Researcher: This site on HNS binding protein mixes exposed nonpolar side chains with charged ones. How does a small helical binder cover the greasy parts without stranding a charge away from water?

The target sequence is: MAITKRLTCKFDMKIVFTSEDVESYSREMVEITKGYVSGEKQDGLTRKMVETAVEHGVEAAIELHLKSVLASRLKDELQEDGAALSNISVGFKQ

The starting 82-residue minibinder is: SKKSIFSFAFDFAANHPERYDHIESDISEDELREIYKEALRLFQAEMAAIGKPLSAVEELLLLLRVTRIAMEKERAKKAAAQ

This is the structural model for those sequences.
Amino acid sequence: MAITKRLTCKFDMKIVFTSEDVESYSREMVEITKGYVSGEKQDGLTRKMVETAVEHGVEAAIELHLKSVLASRLKDELQEDGAALSNISVGFKQ
Amino acid sequence: SKKSIFSFAFDFAANHPERYDHIESDISEDELREIYKEALRLFQAEMAAIGKPLSAVEELLLLLRVTRIAMEKERAKKAAAQ
């Protein structure tokens, strides 16, 4: 039989929010709201983002969105045959 | 072309809605739809009253403000029905 090893990896990521990024995000949020009223579906994450933005501000909504999607994206990008990822956690500093 | 992590995040969520169907919200789907309808009505009225272009950020902040008004209205209606 093969040898199995379990590893833990930790790293920090710096993400820069340019004014163009903020503007892009703003346009997307406006369009999502309009689409929903016109009958488009809206997923649970998008609903929670809007709720968070209204109650806690746009920065909090951005953090929620990135946290939720980055964990899934890291798994999709890093997982290979013979190397399964589990318990991926994303947290924001200060 | 999409270069930013924000564009990827929006596209990912939109293309994989089933991964987030179980996220709990304080607001039901039907309530949220009614809130959005009222918010958009208020948004359009405010834009007409302003009568000049707003930046994307200014539009978002306006939309969030009127969405909050619509949410508070719906919550007050719900509380009064108790």

Modeller: Each round compares one binder mutation with the running best. All structures and outcomes here are predicted, not measured.

Researcher: Does R75Y improve recognition of the target?

Modeller: No, predicted recognition is unaffected. Arg75, on binder helix 3, forms a salt bridge with target Glu55, while tyrosine finds no lasting partner. The bridge seems dispensable here, and the starting design stays.

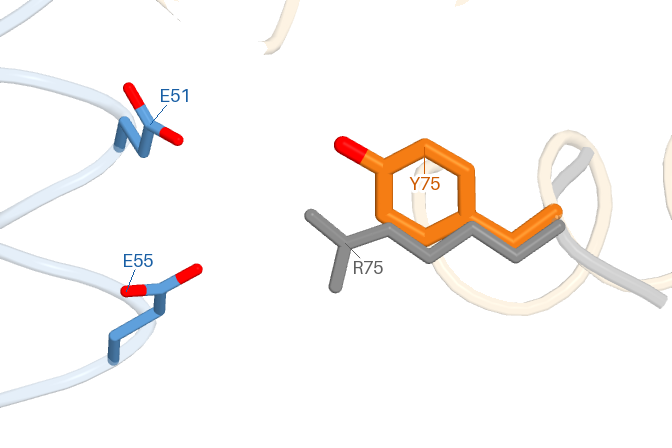
R75Y near target Glu51 and Glu55, with the old side chain gray, the new one orange and target residues blue. Each close-up shows one of several predicted models, with close polar atoms joined by dashes; the text counts only contacts that most of the models share.

Researcher: What does L40E do to complex formation?

Modeller: It is predicted to leave it unaffected. On binder helix 2, glutamate rests against target Val37 as leucine does, perhaps using its nonpolar stem.

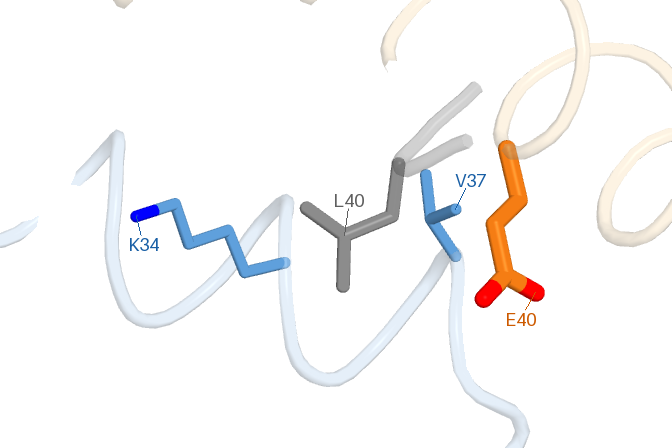
L40E with target Lys34 and Val37.

Researcher: Does I27M hurt binding?

Modeller: No, modelled binding is essentially unchanged. Either side chain at this binder loop position lies against target Glu51, so methionine's flexibility apparently adds little.

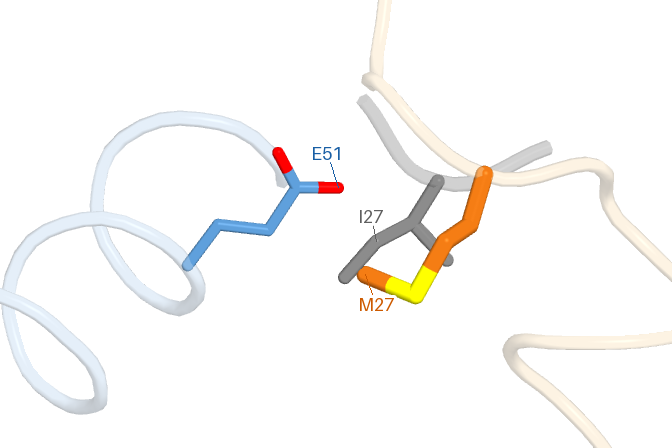
I27M beside target Glu51.

Researcher: Where does S4M stand against the running best?

Modeller: Level with it in predicted binding. The binder's loop serine only grazes target Asp21, and methionine makes no stable contact. Other contacts come and go without net benefit.

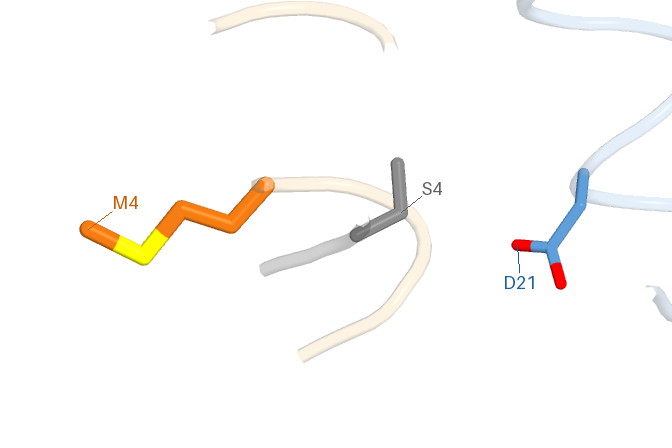
S4M with target Asp21.

Researcher: Is L64V bad news for binding?

Modeller: Neither good nor bad, by prediction. Leucine on binder helix 3 meets target Ala53. The smaller valine stays nonpolar and meets both Ala53 and Val54. The starting design remains the running best.

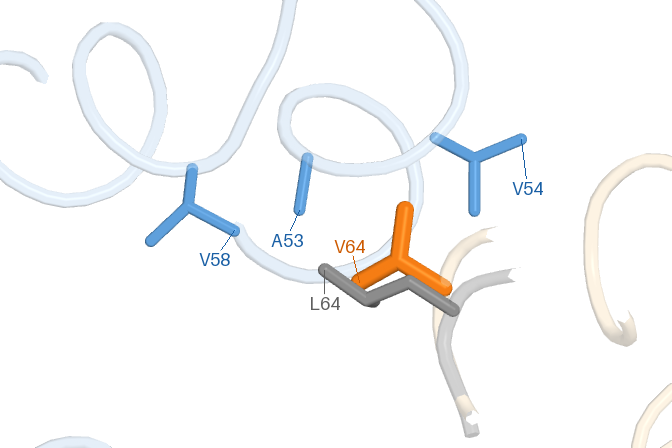
L64V with target Ala53, Val54 and Val58.

Researcher: Does F43Y improve recognition?

Modeller: Yes, predicted recognition improves. Phe43 on binder helix 2 has no steady partner, whereas tyrosine lies against target Lys34. A ring with a polar tip may suit lysine's hydrocarbon stem and charged end. Contacts also shift elsewhere, with binder Glu59 reaching target Val30, so the benefit need not be wholly local. F43Y is carried forward.

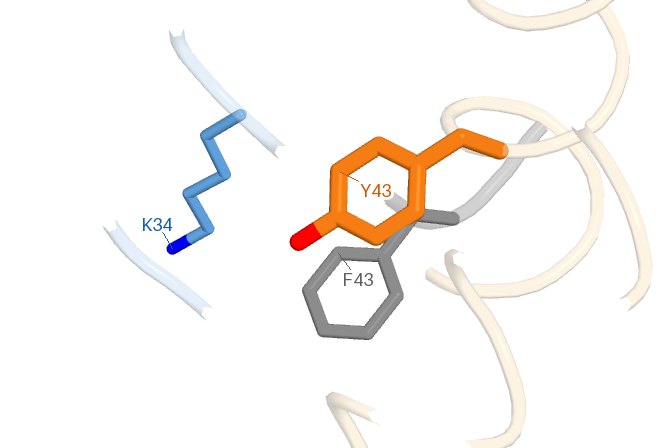
F43Y beside target Lys34.

Researcher: How does R75L affect complex formation?

Modeller: Complex formation is predicted to be disfavoured. Leucine gives up the salt bridge to target Glu55, but tyrosine does so without penalty in the starting design. The additional loss of a bridge between binder Asp26 and target Lys48 may matter, as may the changed background.

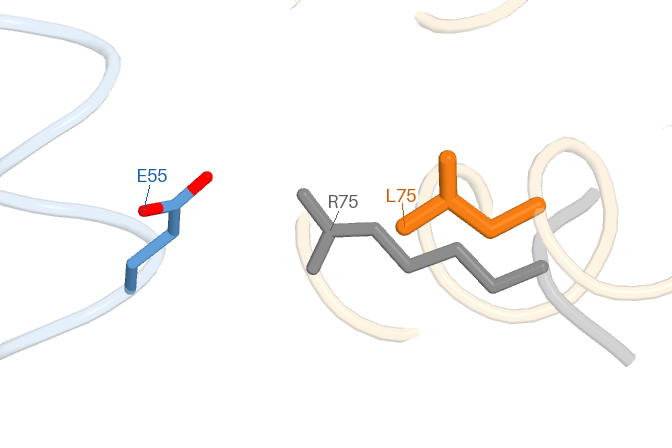
R75L with target Glu55.

Researcher: Does S25I hurt binding?

Modeller: Yes, it hurts predicted binding. Ser25, in a binder loop, touches target Arg47 and hydrogen-bonds to target Glu51. Isoleucine keeps the first contact but has no hydroxyl for the second, which probably explains the cost.

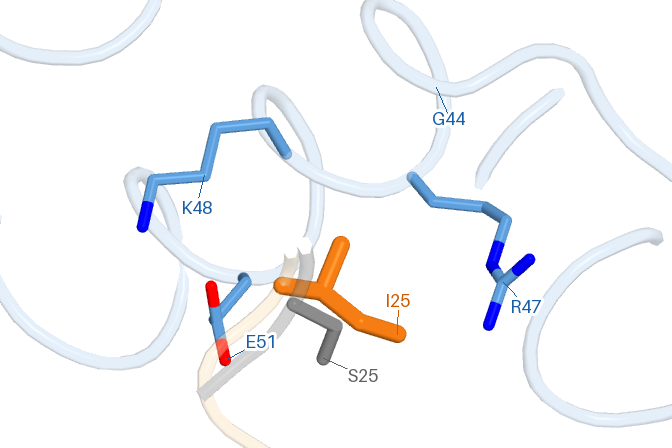
S25I with target Gly44, Arg47, Lys48 and Glu51.

Researcher: Where does F10T stand?

Modeller: Behind the running best in predicted binding. Phe10 on binder helix 1 nestles among target Tyr25, Glu28, Met29, Met49 and His65. Threonine reaches only His65, presumably leaving a largely nonpolar pocket underfilled.

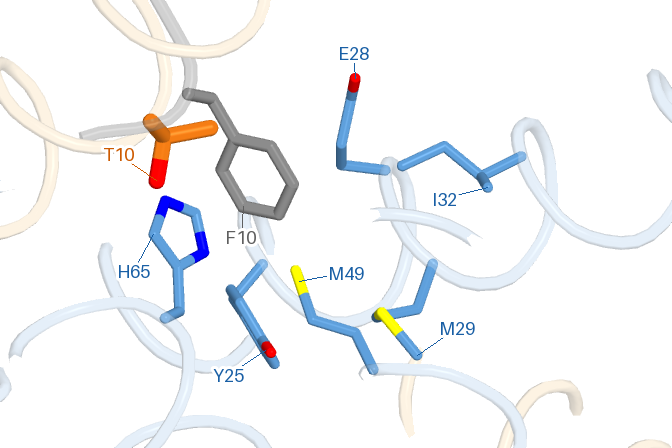
F10T with target Tyr25, Glu28, Met29, Ile32, Met49 and His65.

Researcher: Is F10D bad news?

Modeller: Yes, binding is expected to weaken. Aspartate holds none of the ring's contacts. Like threonine, it lacks the nonpolar bulk this pocket seems to need, and its charge would be costly to bury.

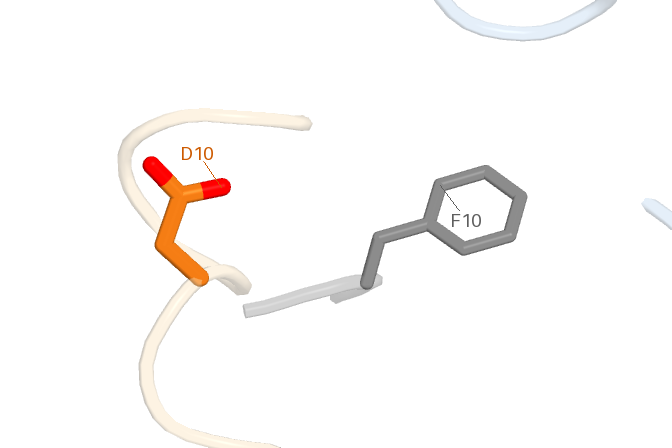
F10D, with the old binder laid onto the new pose and no target residue drawn.

Researcher: Does L60H improve recognition?

Modeller: No, predicted recognition worsens. Leu60 on binder helix 3 sits against target Ser26, Met29 and Val30. Histidine keeps these, adds target Tyr25 and Val58, and hydrogen-bonds to Ser26. Those gains may not repay the cost of taking a polar ring out of water, and binder helix 1 also loses some contacts.

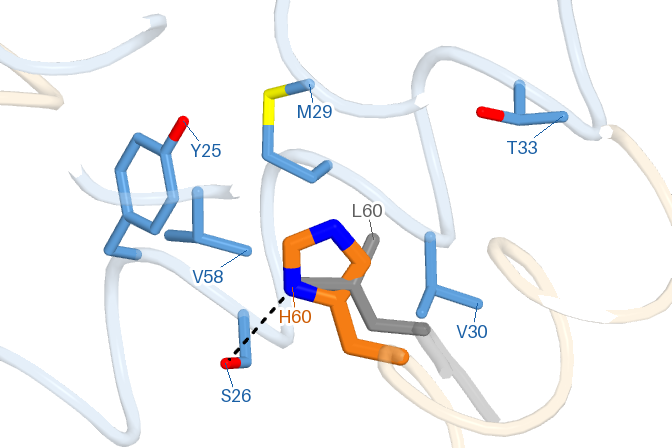
L60H with target Tyr25, Ser26, Met29, Val30 and Val58.

Researcher: What does L63H do to complex formation?

Modeller: It is predicted to disfavour it strongly. Leu63, a turn further along binder helix 3, spans target Val30, Thr33 and Lys34, while histidine retains only Val30. A flat, polar ring probably cannot follow this surface as a branched aliphatic side chain does.

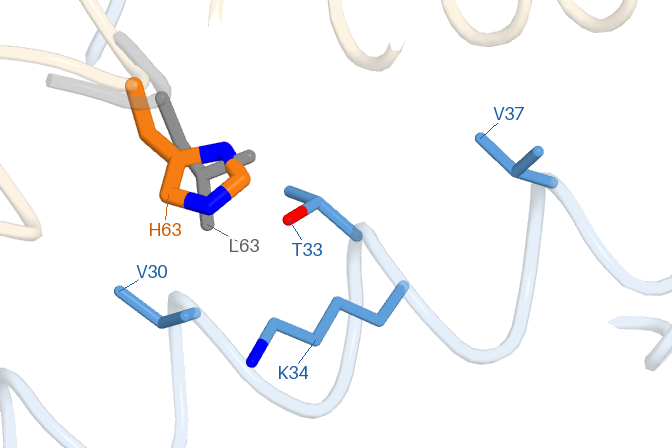
L63H with target Val30, Thr33, Lys34 and Val37.

Researcher: Does A13V hurt binding?

Modeller: No, it is predicted to help. Ala13 on binder helix 1 just brushes target Leu45 and Val69. Valine also comes within reach of target Asp43, Thr46 and His65. It may fill spare room, though such faint contacts do not settle the reason. A13V joins F43Y in the running best.

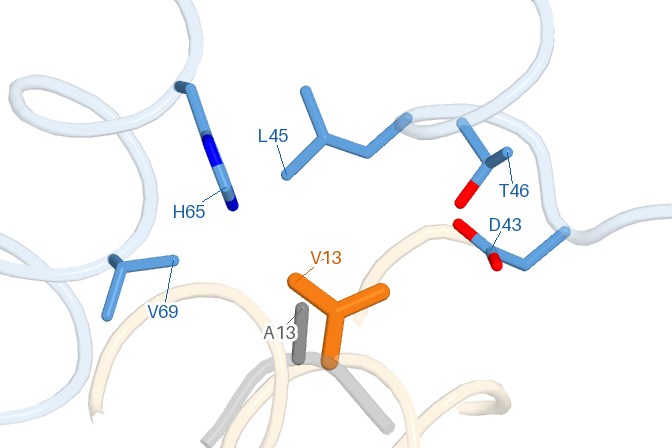
A13V with target Asp43, Leu45, Thr46, His65 and Val69.

Researcher: Where does F12E stand against that design?

Modeller: Behind it in modelled binding. Phe12 on binder helix 1 covers target Val69 and Ser72. Glutamate touches Val69 and target Arg73 but forms no salt bridge, and binder Arg19 now lies near that same arginine. Poorer nonpolar cover and charge repulsion could both contribute.

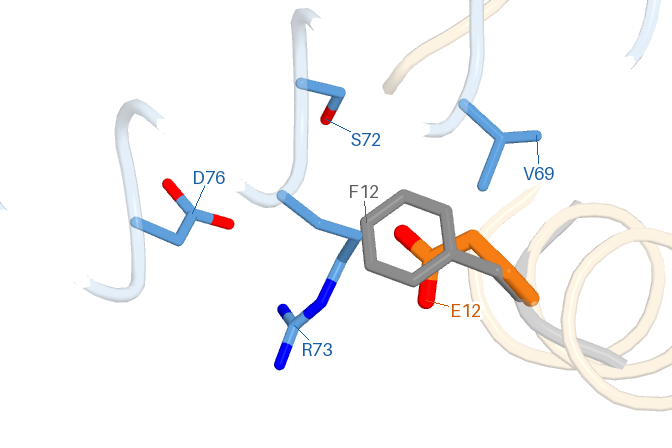
F12E with target Val69, Ser72, Arg73 and Asp76.

Researcher: Is T67Y bad news?

Modeller: Yes, for predicted binding it is. At this position on binder helix 3, threonine and tyrosine both contact target Val37 and Val54. The ring may crowd the space, but the contacts themselves do not explain the decline.

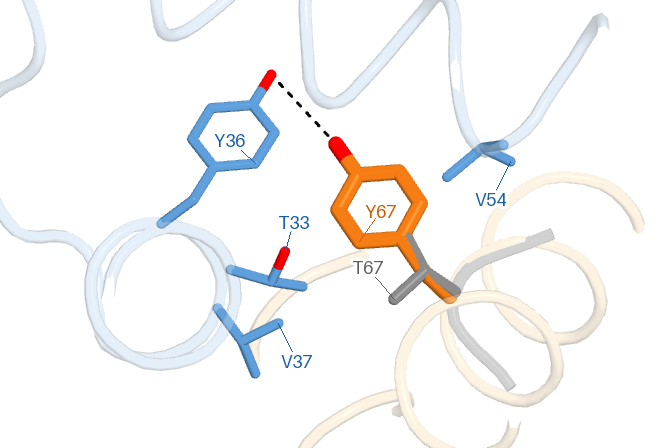
T67Y with target Thr33, Tyr36, Val37 and Val54.

Researcher: Does Y36Q improve recognition?

Modeller: Yes, recognition is predicted to improve. The tyrosine on binder helix 2 leans on the target's own Tyr36, Val37 and Gly39. Glutamine keeps the Val37 contact and hydrogen-bonds to the backbone of target Tyr36. Its flexible amide may suit that backbone better than a bulky ring does. Y36Q is kept.

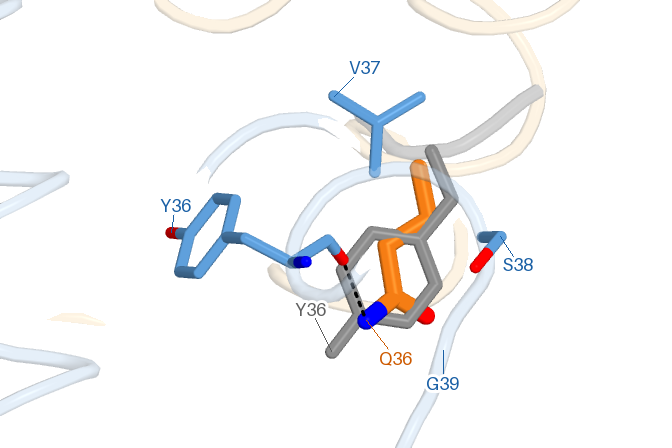
Binder Y36Q with target Tyr36, Val37, Ser38 and Gly39.

Researcher: Which design is best overall?

Modeller: The one combining F43Y, A13V and Y36Q. Its predicted binding is far better than the starting design's, and its interface is modelled with confidence.

Its sequence is: SKKSIFSFAFDFVANHPERYDHIESDISEDELREIQKEALRLYQAEMAAIGKPLSAVEELLLLLRVTRIAMEKERAKKAAAQ

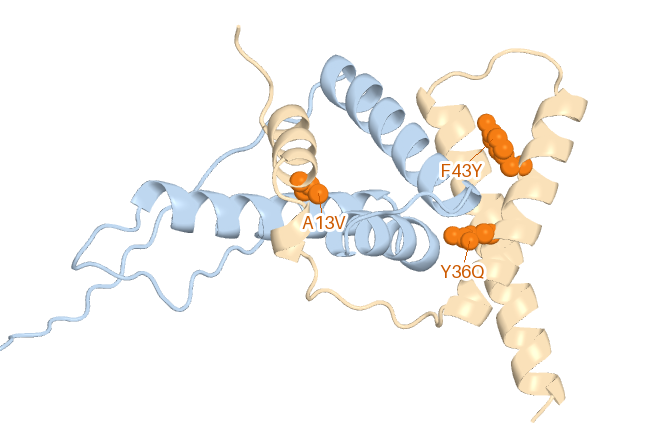
The whole final complex, with the target pale blue, the binder pale orange and side chains that differ from the start as orange spheres.

Researcher: What does this target want from a binder?

Modeller: The predictions favour nonpolar anchors on two binder helices. On helix 1, aromatic Phe10 fills the pocket around target Met29 and Met49, Phe12 covers target Val69, and valine is preferred to alanine at position 13. On helix 3, aliphatic Leu60 and especially Leu63 cover the surface around target Val30.

Around those anchors, they favour polar groups with a suitable partner: binder Ser25 hydrogen-bonding to target Glu51, binder Gln36 to the target backbone, and binder Tyr43 lying along target Lys34. Binder positions 4, 27, 40 and 64 tolerate the mutations tried, while position 75 gives mixed results.

They argue against shrinking or charging the aromatic anchors, replacing the anchoring leucines with histidine, trading the binder's Ser25 for isoleucine, or putting a large ring at binder position 67. Extra contacts alone do not ensure better predicted binding, so each side chain is best judged by how its shape and polarity match the surface beneath it.